The target is a DUF1289 domain-containing protein from Shewanella.

Target sequence: MRSLLNEIRRCIPLNLPEASLCGGKCLGCSKKMLEMLDTEVCFWESRLDDEVPGLADLKSLQRLAERTHKILKRNQLV

Starting minibinder sequence: SPAMQAVVDEVVEIARRAPREERKEFVRFVGEQGGVREVGDEIIAAVEATPDDDEKAQLPVNQAIAALFLYSVFTNLGVNPFN

Structure prediction before any mutation:
């Protein structure tokens, strides 16, 4: 899981400044998706010393990362 | 690459601990998300053919699960994990 989270951070810019998200239609969707993915990534980063994730957690993370990337790509942010 | 191998190793361990039915459901999902449903179906067949108490036989199956996951996720993130 920790290596997976590191690679997600390499592929998806979770720390985009709000100024980069200003203007244009659907940029609010990108902000929402980035916030949701950042929350999930931070949750696991804080708990991996104490908890072993399951396959359901990998599935959840994959759905969220792929949807976030799709929206960012659509908005030309990646 | 070392980073991608580390992801594989992490997923192998997670799959090893999971019940058979969860592994099958996971493979079906991952195969569909990666656009390679037929590969997912082959791995499901391998899961079904491998006894739950045979950890040596399960290892290559769980490695295939992890490789499919790596392909599915990173292809959809615009990265070719295998080149």
């Amino acid at each position: 899981m920790r290596s997976l989270l590191n690679e997600i951070r390499r592929c998806i810019p979770l720390n985009l400044p709000e100024a980069s998200l200003c203007g244009g239609k659907c940029l609010g969707c990108s902000k929402k998706m980035l916030e949701m993915l950042d929350t999930e990534v931070c949750f696991w980063e804080s708990r991996l010393d104490d908890e072993v994730p399951g396959l359901a957690d990998l599935k959840s993370l994959q759905r969220l990362a792929e949807r976030t990337h799709k929206i960012l790509k659509r908005n030309q942010l990646v | 690459s070392p980073a991608m191998q580390a992801v594989v190793d992490e997923v192998v361990e997670i799959a090893r601990r999971a019940p058979r039915e969860e592994r099958k459901e996971f493979v079906r999902f991952v195969g569909e998300q990666g656009g390679v449903r037929e590969v997912g179906d082959e791995i499901i067949a391998a899961v079904e053919a491998t006894p739950d108490d045979d950890e040596k036989a399960q290892l290559p199956v769980n490695q295939a699960i992890a490789a499919l996951f790596l392909y599915s996720v990173f292809t959809n993130l615009g990265v070719n994990p295998f080149n």

All structures, and all judgments of whether a mutation raises, lowers or preserves binding, are computed rather than measured.

One would expect the mutant carrying p.Ala6Ile, p.Glu10Asp and p.Phe29Leu to bind far more weakly than the starting design, which remains the running best. Binder Glu10, in helix 1, hydrogen-bonds to the target backbone from Met1 to Leu4 and to Ser3, whereas the shorter Asp reaches only Met1. In binder helix 2, Leu29 keeps target Lys59 but loses Gln62 and Arg63. Binder Ile6 gains contact with target Ser3. The losses plausibly outweigh the gains, although no single mutation can be blamed.

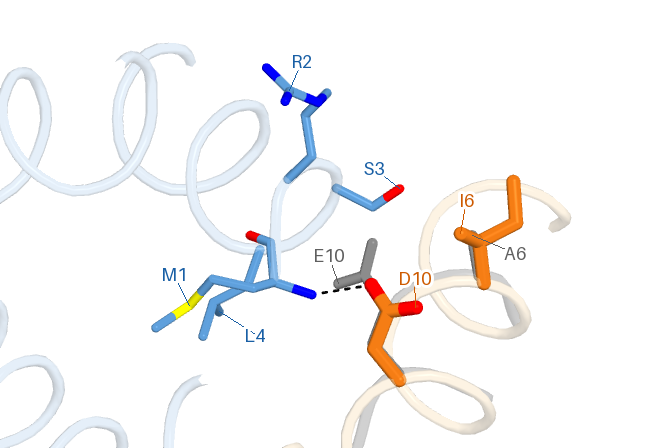
The p.Glu10Asp and p.Ala6Ile sites beside target Met1, Arg2, Ser3 and Leu4, with old side chains in gray, new ones in orange and target residues in blue. Here and below, any dashes link polar atoms that lie close in one sampled model; the text goes by what most predictions agree on, which may be fewer bonds.

Engineered into the running best, the p.Gln33Glu mutation is predicted to preserve binding. Binder Gln33, in helix 2, only grazes target Gln62 and Glu66. Glu places a negative charge near that of Glu66, but this peripheral position apparently tolerates it. The running best is unchanged.

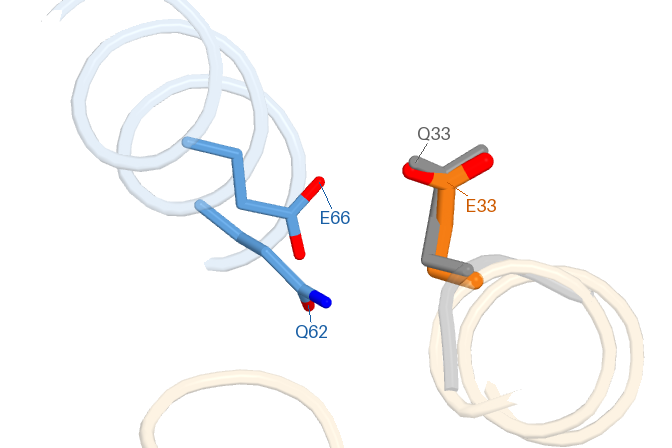
The p.Gln33Glu site with target Gln62 and Glu66.

Under p.Val73Leu, predicted affinity for the target goes up. Binder residue 73, in helix 4, rests against target Gln62 both before and after the mutation, so no new partner explains the gain. The longer hydrophobic side chain may fill the space better, and Leu generally suits a helix better than the β-branched Val. This mutant becomes the running best.

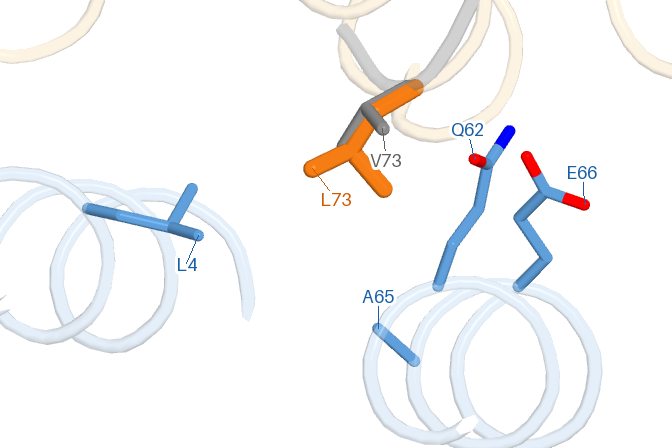
The p.Val73Leu site with target Leu4, Gln62, Ala65 and Glu66.

The binder bearing p.Ala46Glu is modelled to engage the target about as tightly as the running best does. Position 46 lies in binder helix 3, where neither residue makes lasting contact with the target, so the added charge probably has little to act on. The mutation is not kept.

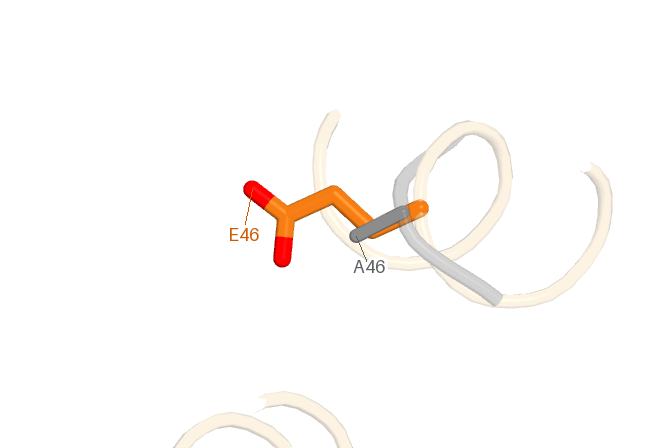
The p.Ala46Glu site, with no target residue near enough to draw.

One would expect the mutant combining p.Ile14Val, p.Phe29Asp and p.Asn76Arg to bind more weakly than the running best. Binder Val14, in helix 1, retains the contacts of Ile with target Pro53, Gly54, Leu55 and Leu58. Binder Asp29 gives up target Gln62 and Arg63 and forms a salt bridge with Lys59, while binder Glu25 loses its own bridge to that lysine. In helix 4, binder Arg76 lacks the hydrogen bond from Asn to target Glu66 and forms no salt bridge in its place. Complementary charges seem not to repay these losses, and the set is dropped.

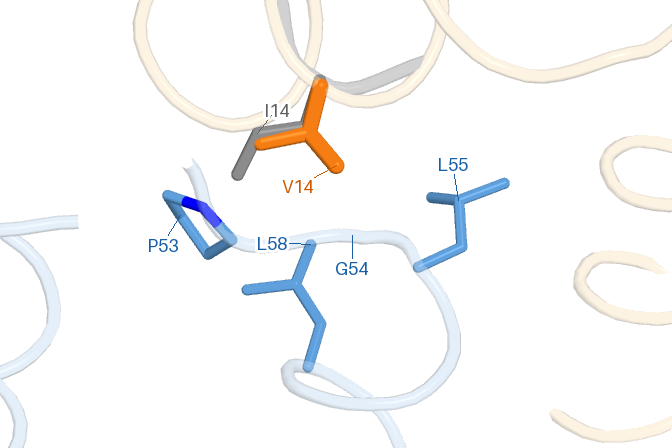
The p.Ile14Val site with target Pro53, Gly54, Leu55 and Leu58.

Introduced again, now alongside Leu73, the p.Gln33Glu mutation preserves predicted binding. Binder Glu33 again sits near the like charge of target Glu66, and the salt bridge between binder Glu25 and target Lys59 disappears. Neither change appears to matter much, and the running best stands.

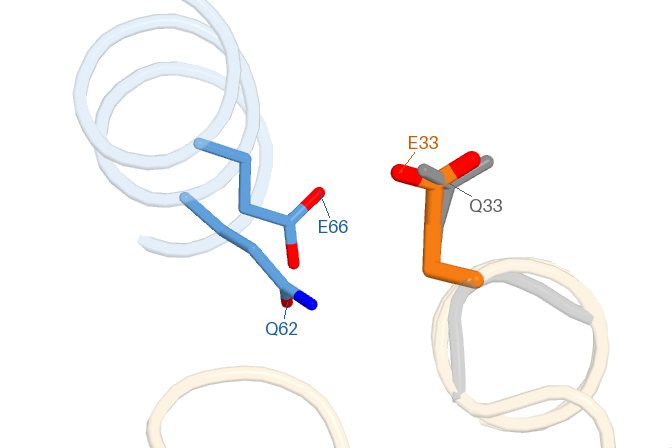
The p.Gln33Glu site with target Gln62 and Glu66 alongside.

Under p.Arg17Gln, p.Glu22Arg and p.Phe74Tyr together, computed affinity goes down. Binder Phe74, in helix 4, lies against target Leu4, Glu7 and Cys11, and Tyr exchanges that packing for a hydrogen bond to Glu7. Binder Gln17 only brushes target Val52, which Arg contacted, and binder residue 22 stays marginal to target Leu55. Binder Phe29 and Leu73 also lose target Gln62. Reduced nonpolar contact is a likely cause, though the mutations are not separated. None is retained.

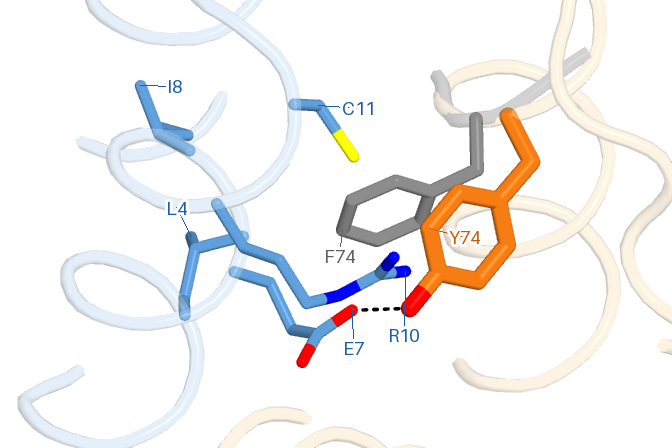
The p.Phe74Tyr site with target Leu4, Glu7, Ile8, Arg10 and Cys11.

The binder bearing p.Arg20Lys is expected to engage the target about as tightly as the running best does. The exchange conserves a positive charge in binder helix 2, and neither side chain makes persistent contact with the target. Arg20 stays.

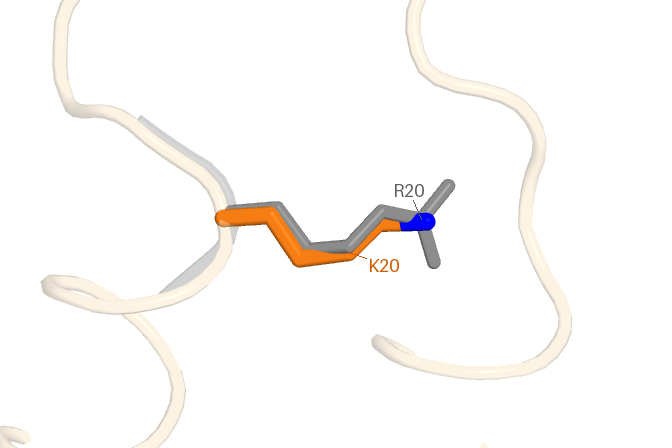
The p.Arg20Lys site, with no target residue within drawing range.

One would expect the p.Pro19Ser mutant to bind about as tightly as the running best. Binder residue 19, in the loop between helices 1 and 2, has no regular target partner in either form. Any flexibility that Ser adds seems unimportant, and Pro19 stays.

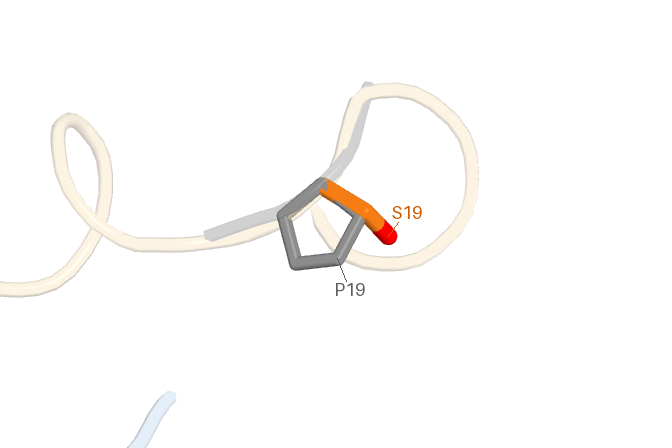
The p.Pro19Ser site, with no target residue close enough to show.

Engineered into the running best, p.Val8Ser, p.Val30Pro and p.Gln33Glu together tighten predicted binding. None of the new residues holds a contact with the target, although binder Val30 and Gln33 previously skimmed it near Gln62. Elsewhere, binder Ala3 meets target Glu7 and binder Phe26 gains a backbone hydrogen bond to target Lys59, while binder Phe29 loses Lys59 and Gln62 and binder Glu25 loses its salt bridge. These contacts do not clearly explain the gain. Proline disturbs helical hydrogen bonding and may reshape helix 2, but its effect is not isolated. All three mutations pass into the new running best.

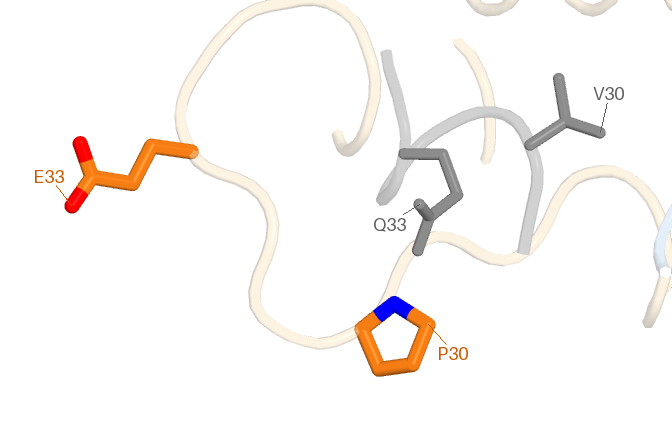
The p.Gln33Glu and p.Val30Pro sites, with the old binder laid onto the new pose and no target residue near enough to draw.

Under p.Gly78Phe, modelled affinity goes down sharply. Binder residue 78, in the loop after helix 4, makes only glancing contact with target His69 as either Gly or Phe. Meanwhile, binder Phe74 loses target Leu4 and Cys11, and binder Leu77 also loses Cys11. Gly may permit a backbone turn, or a close fit, that seats the end of the helix. It is retained.

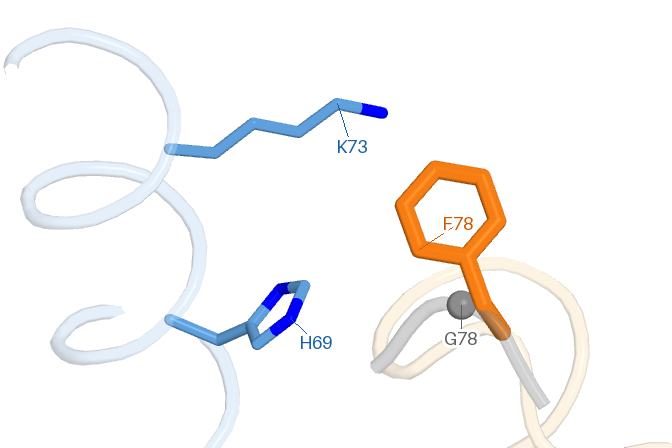
The p.Gly78Phe site with target His69 and Lys73.

The binder bearing p.Leu77Trp is predicted to engage the target less tightly than the running best does. Binder Leu77, at the end of helix 4, contacts target Cys11 and His69 and makes a backbone hydrogen bond to His69. Trp additionally reaches target Ile8, Ile12 and Ala65 but loses that bond. Binder Asn76 also parts from target Glu66, and binder Phe69 from target Leu58. The large ring seems to win its contacts by displacing the helix, and Leu77 is kept.

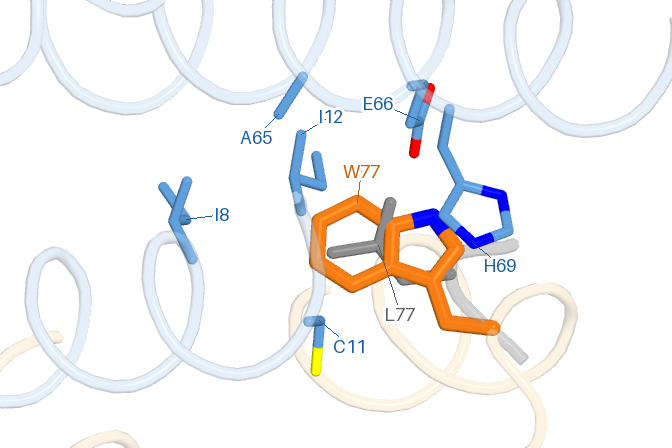
The p.Leu77Trp site with target Ile8, Cys11, Ile12, Ala65, Glu66 and His69.

One would expect the p.Phe69Ser mutant to bind far more weakly than the running best. Binder Phe69, in helix 4, spans target Leu4, Leu58 and Gln62. Ser offers only a hydrogen bond to Gln62, and binder Ser72 loses its own bond to that residue. A small polar side chain presumably leaves the two leucines poorly covered. The mutant is set aside.

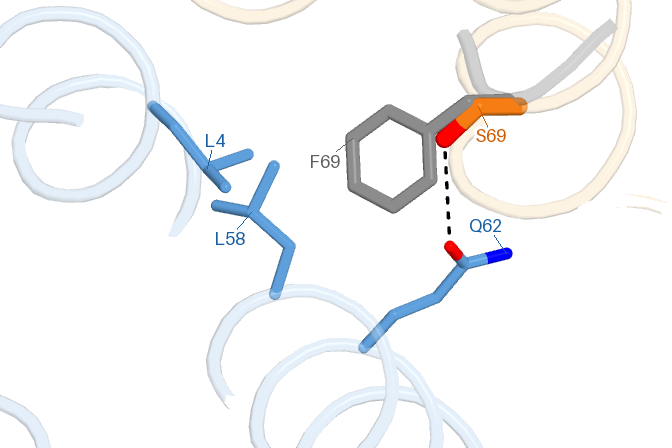
The p.Phe69Ser site with target Leu4, Leu58 and Gln62.

Engineered into the running best, p.Phe26Tyr, p.Phe69Met and p.Leu77Val together greatly loosen predicted binding. Binder Tyr26, in helix 2, still lies against target Leu55, Leu58 and Lys59, and trades the backbone hydrogen bond to Lys59 for a bond to Gln62. Binder Met69 keeps only target Leu4. Binder Val77 retains target Cys11 and His69 but not the backbone bond, and hydrogen bonding to target Glu66 shifts from binder Asn76 to Ser72 and Leu73. Losing the ring at 69 may contribute, as the Ser mutant suggests. The set is not carried forward.

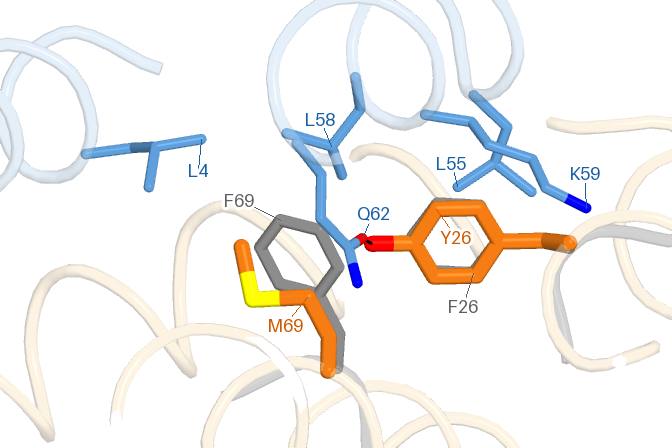
The p.Phe26Tyr and p.Phe69Met sites with target Leu4, Leu55, Leu58, Lys59 and Gln62.

Under p.Glu10Lys, p.Glu22Thr and p.Leu77Phe together, expected affinity drops steeply. Binder Lys10 loses all the contacts of Glu with the target's N-terminus, where exposed backbone NH groups at the start of a helix suit a carboxylate rather than a cation. Binder Phe77 reaches target Ile12 and Ala65 but gives up Cys11 and the backbone bond to His69. Binder Thr22 gains contact with target Leu55, and binder Glu32 forms a salt bridge with target Lys70, apparently without compensating. The shares of the loss are unresolved, and the running best stands.

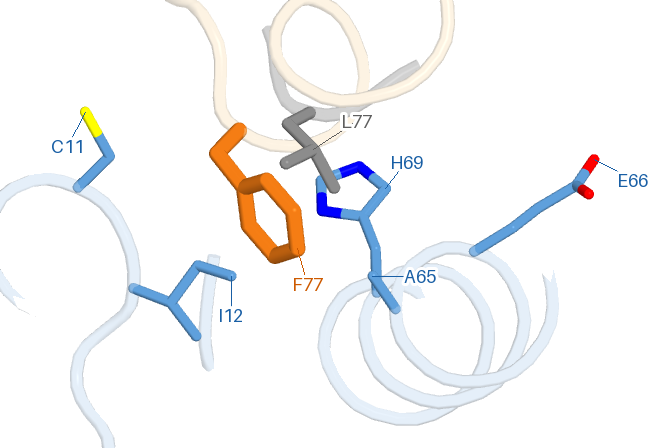
The p.Leu77Phe site with target Cys11, Ile12, Ala65, Glu66 and His69.

The binder bearing p.Phe69Tyr is computed to engage the target about as tightly as the running best does. Binder Tyr69 keeps the contacts with target Leu4, Leu58 and Gln62 and adds a hydrogen bond to the Leu58 backbone. Together with the Ser and Met mutants, this suggests that the aromatic ring is what matters. The new bond may merely offset the cost of taking a hydroxyl out of water. Phe69 stays.

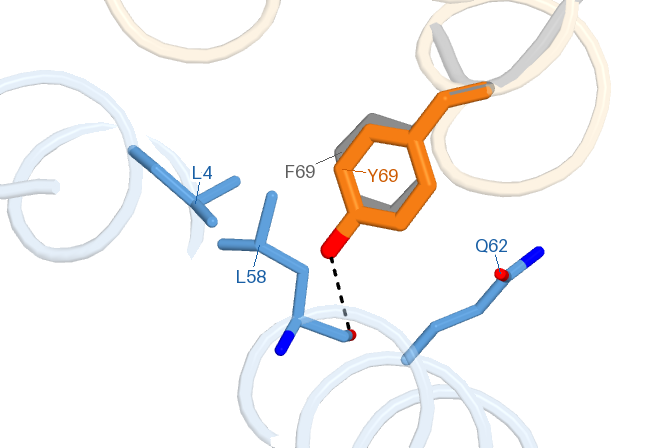
The p.Phe69Tyr site with target Leu4, Leu58 and Gln62.

One would expect the p.Gly31Ala mutant to bind more tightly than the running best. Binder residue 31, in helix 2, has no lasting target contact in either form. However, binder Arg17, Glu22 and Phe29 now settle against target Val52, Leu55 and Lys59, respectively, while binder Phe26 loses its backbone bond to Lys59. Ala favors helices more than Gly does and may steady this one beside Pro30. The mutant becomes the running best.

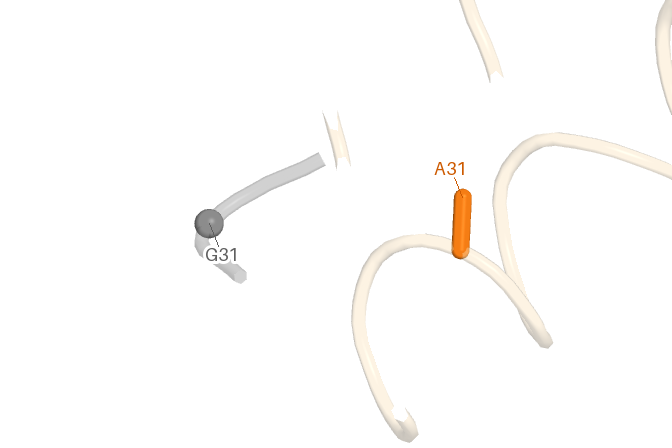
The p.Gly31Ala site, with the old binder laid onto the new pose and no target residue near enough to draw.

Engineered into the running best, the p.Ile14Trp mutation is predicted to loosen binding greatly. Binder Ile14 fits against target Pro53, Gly54, Leu55 and Leu58. The mutant cannot be placed reliably on the target, so its contacts are unknown. Trp is probably too bulky for a site where the smaller Val kept the same partners. Ile14 is retained.

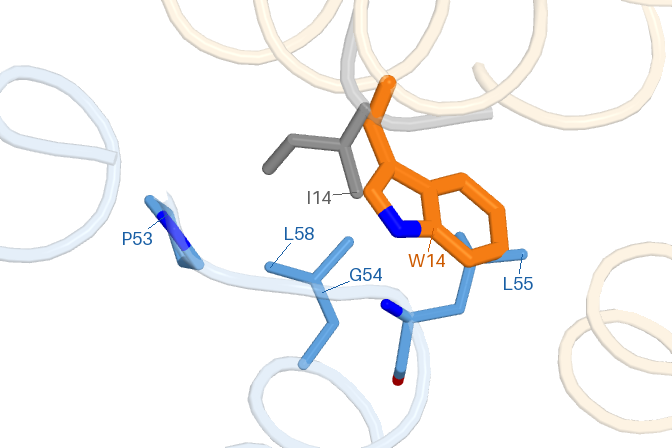
The p.Ile14Trp mutant laid onto the earlier design's pose, with target Pro53, Gly54, Leu55 and Leu58.

The best design overall carries p.Val8Ser, p.Val30Pro, p.Gly31Ala, p.Gln33Glu and p.Val73Leu. It is predicted to bind far more tightly than the starting design, and its interface is modelled with confidence.

Final minibinder sequence: SPAMQAVSDEVVEIARRAPREERKEFVRFPAEEGGVREVGDEIIAAVEATPDDDEKAQLPVNQAIAALFLYSLFTNLGVNPFN

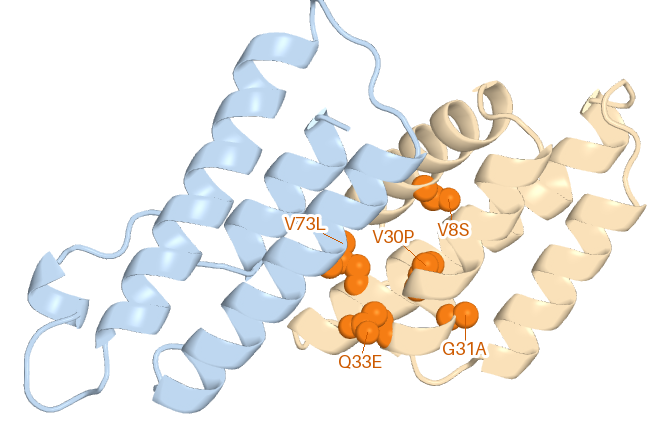
The whole final complex, with the target in pale blue, the binder in pale orange and side chains that differ from the start as orange spheres.

The predictions favor a binder that covers target Leu4, Leu55, Leu58 and Gln62 with well-fitted nonpolar side chains. These include an aromatic ring at binder position 69, Ile at 14 and Leu rather than Val at 73. Binder Leu77, followed by Gly78, suits the patch at target Cys11 and His69. Binder Phe26, Phe29 and Phe74 extend the packing, Glu10 caps the target's N-terminal helix, and Asn76 hydrogen-bonds to target Glu66, although these five were only mutated in combinations. Away from the contacts, the predictions favor Ala over Gly at binder position 31 and are indifferent to the changes tried at 19, 20 and 46. They disfavor bulky rings at binder positions 14, 77 and 78, a shortened or oppositely charged side chain at 10, and giving up nonpolar packing for an isolated hydrogen bond or salt bridge.